# Redesigning a minibinder against a hydrogenase delta subunit

The target is the delta subunit of the methyl-viologen-reducing hydrogenase from Desulfofervidus auxilii, or possibly one domain of it. Its site spans strands, a helical stretch and adjoining loops.

Target sequence: MKKLVIFFCQNLSYKKEEIFKVLDFPSEISIRLIPIPCSAEISVGLLLKILETDLDAIFILTCPETSCQSGEGSIRAKKRVEYTQEILEELGLGKDRLVMFEVDDSENLQQIGRNIKKKCLSIT

Starting binder, 68 residues: NNFSLAVDAILEFHEAYMGGYKEFFEKYDEDSEYVQALLKALGLTKEDFLAMRKDEKVFRSIYRRVLN

Every structure and every judgment about binding here comes from computation, not experiment.

At the start, binder Phe3, in the opening loop, lies against the target's strands. Along binder helix 1, Asp8 forms a salt bridge with target Arg32, while Leu11 meets target Arg32, Ile34 and Ile50. In helix 5, binder Leu67 rests on target Leu46 and Lys49. All substitutions are in the binder.

## V7T, H14F and E33D

What do V7T and H14F in helix 1 do alongside E33D in helix 3?

This mutant scores above the start and becomes the best design so far. Binder Thr7 replaces valine's packing against target Thr53 with hydrogen bonds to Thr53 and Asp54. Where binder His14 meets only target Leu46, Phe14 also reaches Phe7 and Ile36, plausibly a better fit to this hydrophobic patch. Binder residue 33 makes no lasting contact, and no single substitution can be credited.

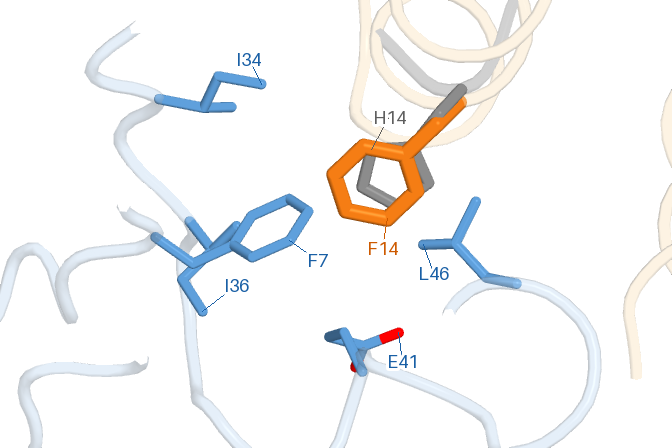
H14F near target Phe7, Ile36 and Leu46, with the old side chain gray, the new one orange and target residues blue. These views use one predicted model apiece and draw its polar contacts as dashes; the discussion ignores those that don't recur across predictions.

## E12W and N68D

How does E12W in helix 1 fare with N68D at the C-terminus?

It scores about level with the best design so far and is not kept. Binder Trp12 gives up a salt bridge to target Arg32, as does binder Glu15. Binder Asp68 turns a glancing contact with target Ser43 into a hydrogen bond, which may compensate.

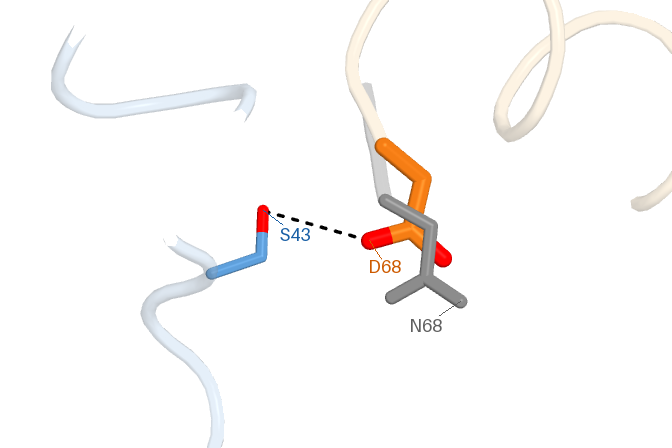
N68D beside target Ser43.

## F3Y, F14L and N68S

What follows from combining F3Y, F14L and N68S?

The mutant scores below the best design so far. Binder Phe3 spans target Lys3, Leu4, Ser30, Ile31, Arg32 and Leu55, but Tyr3 keeps only Leu55, perhaps because its hydroxyl is hard to accommodate. The smaller binder Leu14 loses target Ile36. New backbone hydrogen bonds from binder Ser68 to target Glu41 and Ser43 apparently cannot cover the losses.

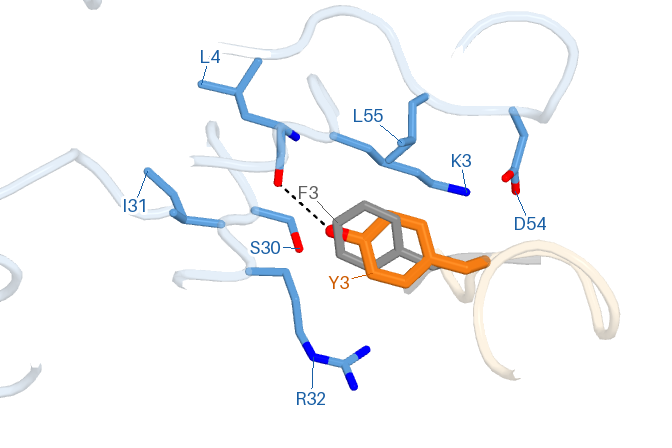
F3Y among target Lys3, Ser30, Arg32 and Leu55.

## L11F, E15H and L67F

Where do L11F, E15H and L67F leave the design?

It scores far below the best design so far. Binder Phe11 keeps leucine's target partners, Val5, Arg32, Ile34 and Ile50, though its ring may crowd them. Binder His15 loses glutamate's salt bridge to target Arg32. Binder Phe67 gains packing against target Gly45 but drops a backbone hydrogen bond to Leu46. These contacts do not fully explain so large a fall.

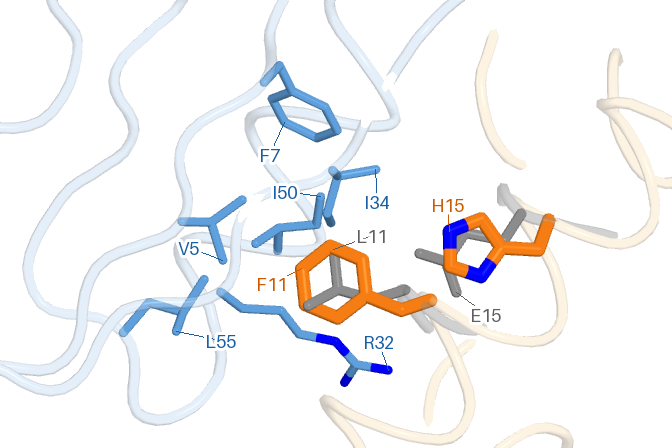
L11F and E15H with target Val5, Arg32, Ile34 and Ile50.

## I10L and L11Y

What happens when neighbours in helix 1 change through I10L and L11Y?

The pair scores far below the best design so far, and no reliable placement on the target is predicted. Beforehand, binder Ile10 touches target Lys49 and Ile50, and binder Leu11 has largely hydrophobic surroundings. A bulky tyrosine with a polar tip may not fit there.

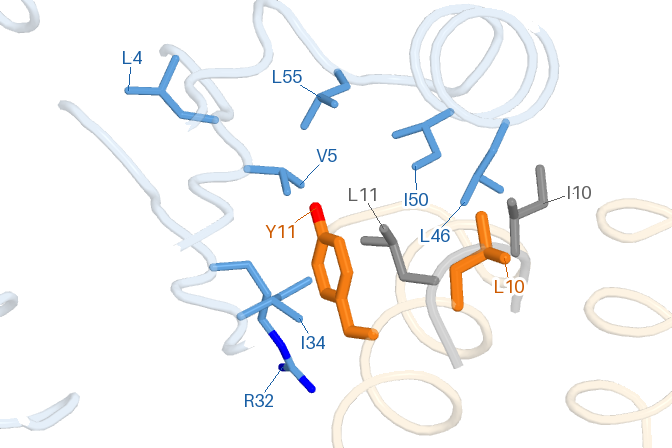
I10L and L11Y near target Val5, Ile34, Leu46 and Ile50.

## F14Y and Y63H

How does F14Y perform with Y63H in helix 5?

Together they score below the best design so far. Binder Tyr14 retains target Phe7, Ile36 and Leu46, while binder His63 loses a faint contact with Leu46 and binder Met18 leaves target Pro37. Placing a hydroxyl among hydrophobic residues may carry a cost, but the cause is unresolved.

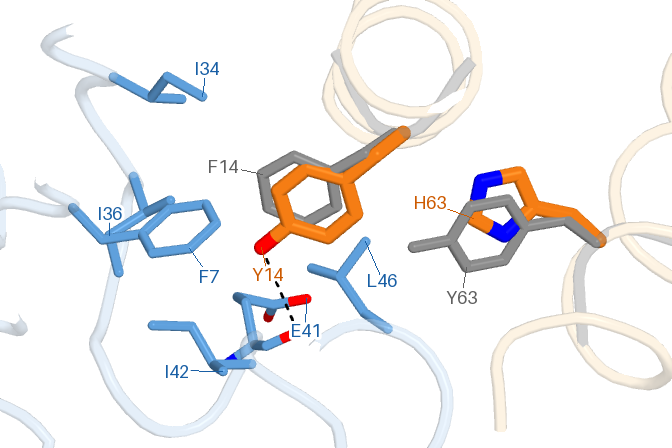
F14Y and Y63H with target Phe7, Ile36 and Leu46.

## D8N, F14M and L42Y

What comes of D8N and F14M, joined by L42Y in helix 3?

This mutant scores below the best design so far. Neutral binder Asn8 reduces the salt bridge with target Arg32 to a hydrogen bond. Binder Met14 trades target Ile36 for Ile34, and binder Tyr42 meets target Lys49 as leucine does. The lost charge, the lost ring or both could be responsible.

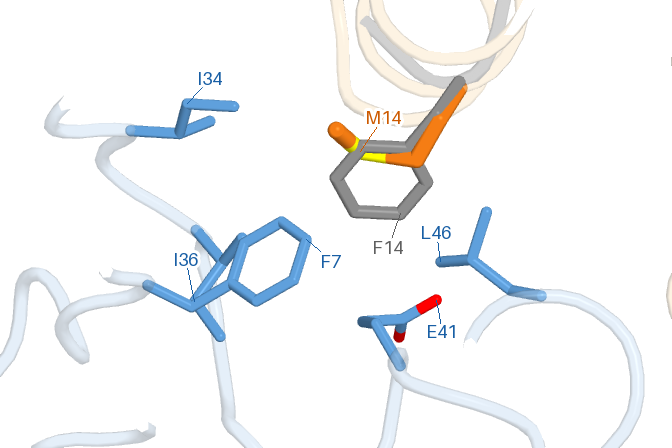
F14M beside target Phe7, Ile34, Ile36 and Leu46.

## F3W, T7L and L11Y

How does the site respond to the larger side chains of F3W, T7L and L11Y?

The result scores far below the best design so far, with no trustworthy bound arrangement. Binder Leu7 lacks the hydroxyl that threonine offers target Thr53 and Asp54, and binder Trp3 may be too large for the strand surface. Binder Tyr11 is again a suspect.

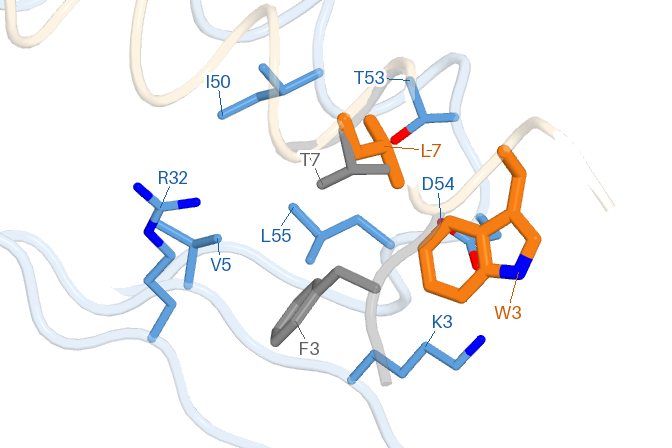
F3W and T7L, laid onto the earlier design's pose, near target Lys3, Arg32, Thr53 and Asp54.

## D31N and S32E

What is the effect of D31N in a loop and S32E in helix 3?

The mutant scores above the best design so far, and both substitutions carry forward. Neither position steadily touches the target before or after, and binder Ala41 and Leu42 lose contact with target Lys49. The contacts do not explain this gain.

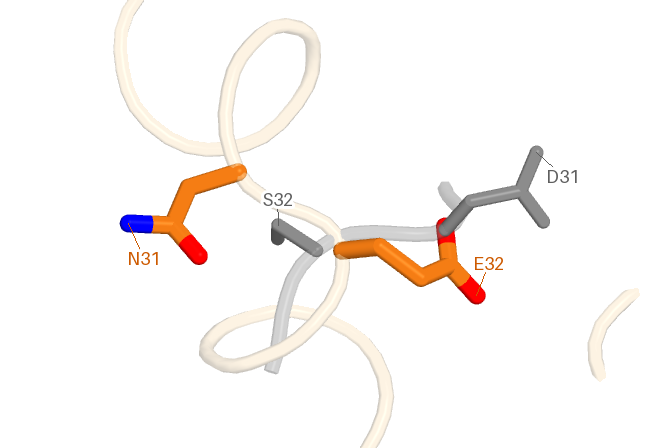
D31N and S32E, with the old binder laid onto the new pose and no target residue close enough to draw.

## F14L, L67I and N68S

How do F14L, L67I and N68S work in combination?

They score below the best design so far. Binder Leu14 again loses target Ile36. Binder Ile67 shifts from target Lys49 to Ile42 while keeping Leu46, and binder residue 68 moves its backbone hydrogen bond from target Gly45 to Ser43. Binder Phe3 also loses part of its strand contact, suggesting that the effects spread across the interface.

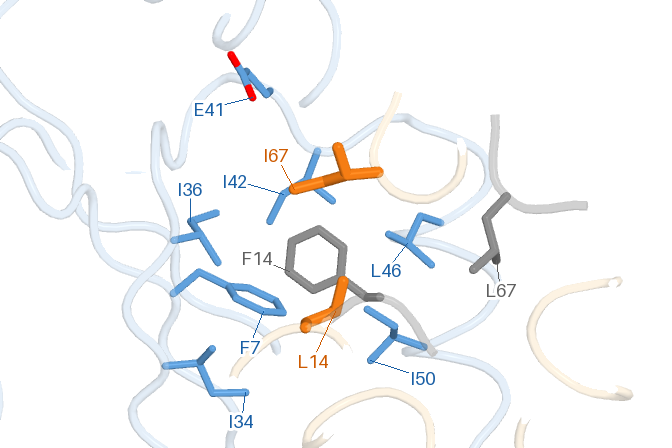
F14L and L67I among target Phe7, Ile36, Ile42 and Leu46.

## F3L, S4T and I10V

What do F3L, S4T and I10V bring?

Their mutant scores below the best design so far. Binder Leu3 holds none of phenylalanine's contacts, and binder residues 4 and 7 both lose hydrogen bonds to target Asp54. Binder Val10 still meets target Lys49, so the loosened opening loop seems the likelier cause.

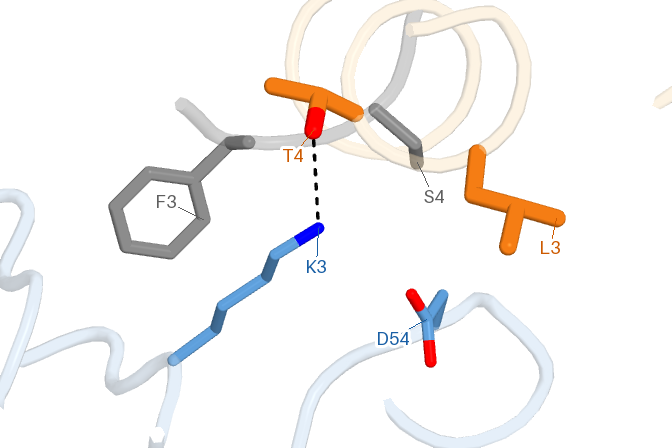
F3L and S4T near target Lys3 and Asp54, with the old binder laid onto the new pose.

## F3I, S4Y and L67I

What if both ends change, through F3I, S4Y and L67I?

The design scores far below the best design so far, and its position on the target is uncertain. The substitutions remove the ring lying on the target's strands and the serine bonded to target Asp54. Disturbing these together with binder Leu67 may unsettle both ends of the interface.

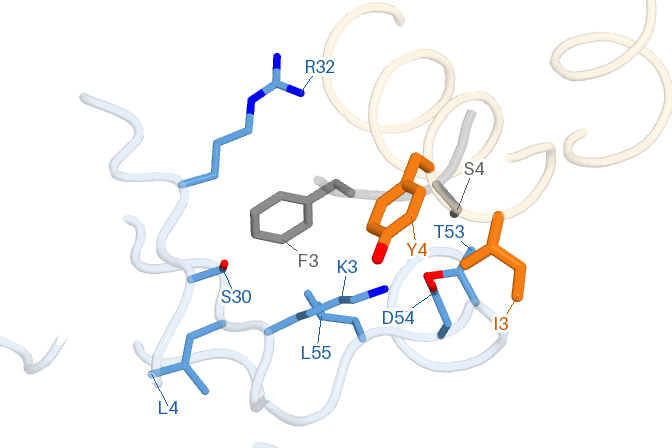
F3I and S4Y, laid onto the earlier design's pose, near target Lys3, Arg32, Asp54 and Leu55.

## M18Y and V66T

Where does a mutant land with M18Y in helix 1 and V66T in helix 5?

It scores about even with the best design so far, which stays in place. Binder Met18 rests on target Ile36, whereas Tyr18 packs against and hydrogen-bonds to target Glu41, seemingly a fair exchange. Binder residue 66 has no lasting target contact in either form.

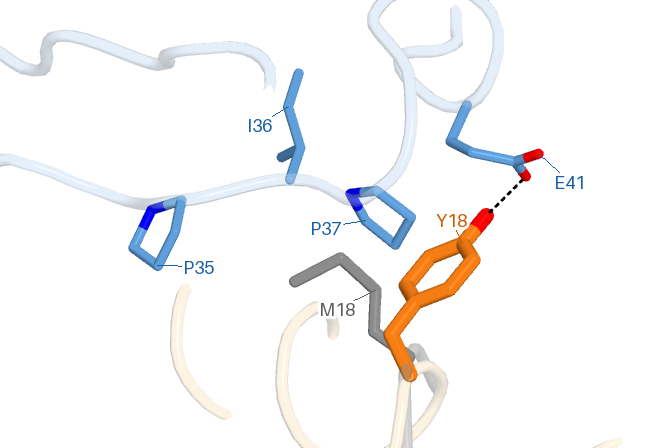
M18Y beside target Ile36, Pro37 and Glu41.

## S4P, Y34F and L67F

How does the binder fare with S4P, Y34F and L67F?

This mutant scores above the best design so far and replaces it. Binder Pro4 packs against target Asp54 instead of hydrogen-bonding to it, and may stiffen the loop. Binder Phe67 loses a backbone hydrogen bond to target Ser43 but covers Gly45 as well as Leu46 and Lys49. Binder residue 34, in helix 3, stays off the interface.

Credit cannot be divided here, but the result suggests that the earlier fall with L67F owes more to L11F or E15H.

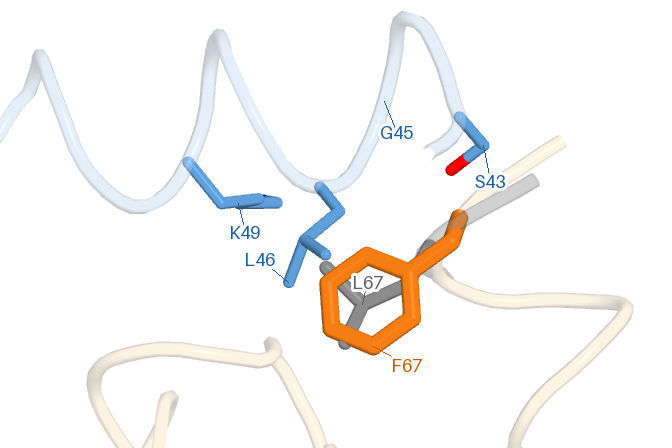
L67F against target Ser43, Gly45, Leu46 and Lys49.

## L11Y, F14W and Y63W

What do the large rings of L11Y, F14W and Y63W do?

The mutant scores far below the best design so far. Binder Tyr11 loses target Val5, Arg32 and Ile50, binder Trp14 keeps only target Leu46, and binder Trp63 makes no lasting contact. The salt bridge from binder Glu15 to target Arg32 also goes. The extra bulk probably keeps helix 1 from seating well.

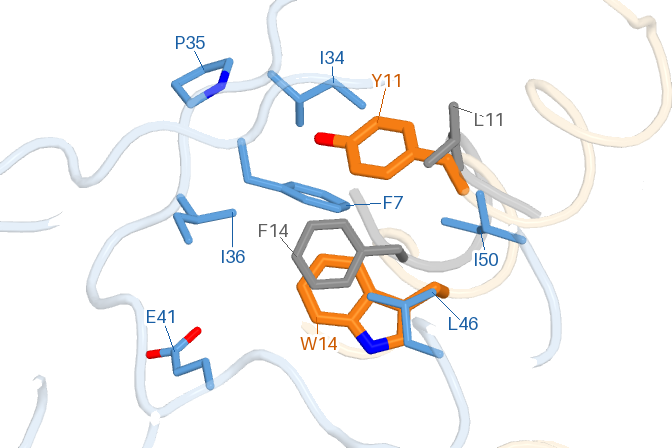
L11Y and F14W near target Phe7, Ile34, Leu46 and Ile50.

## E12F and F67Y

What results from pairing E12F with F67Y?

The pair scores far below the best design so far. Binder Phe12 only grazes target Arg32, where glutamate forms a salt bridge. Binder Tyr67 regains the backbone hydrogen bond to target Ser43 but loses packing against Gly45. Since the E12W mutant loses the same bridge without falling, the new hydroxyl is a plausible cause, though neither substitution is tested alone.

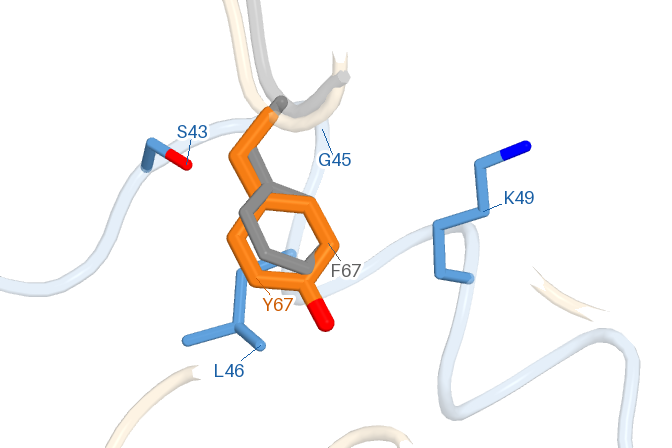
F67Y with target Ser43, Gly45, Leu46 and Lys49.

## What this target wants from a binder

The best design overall carries S4P, V7T, H14F, D31N, S32E, E33D, Y34F and L67F. It scores far above the start, and its interface is predicted with confidence.

Final sequence: NNFPLATDAILEFFEAYMGGYKEFFEKYDENEDFVQALLKALGLTKEDFLAMRKDEKVFRSIYRRVFN

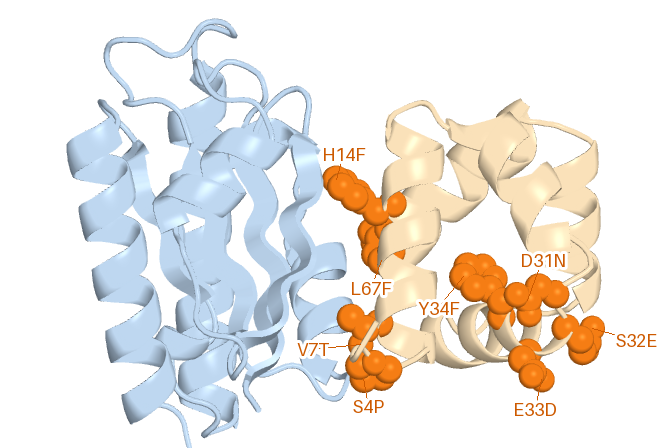
The final complex, with the target pale blue, the binder pale orange and side chains that differ from the start as orange spheres.

The predictions favor hydrophobic side chains of particular sizes. Binder Phe3 covers the target's strands and Leu55, and binder Leu11 fits among target Val5, Phe7, Arg32, Ile34 and Ile50. Binder Phe14 spans target Phe7, Ile36 and Leu46, while binder Phe67 lies over target Gly45, Leu46 and Lys49.

Around this core, they favor acidic binder residues at 8, 12 and 15 facing target Arg32, and a small hydrogen-bonding residue, binder Thr7, beside target Thr53. Binder Pro4 and Ile10 add packing, and position 18 appears to accept methionine or tyrosine.

The predictions argue against aromatic rings at binder position 11, against replacing Phe3 or Phe14 and, less firmly, against tyrosine at 67. Because every mutant combines substitutions, each of these preferences remains an inference.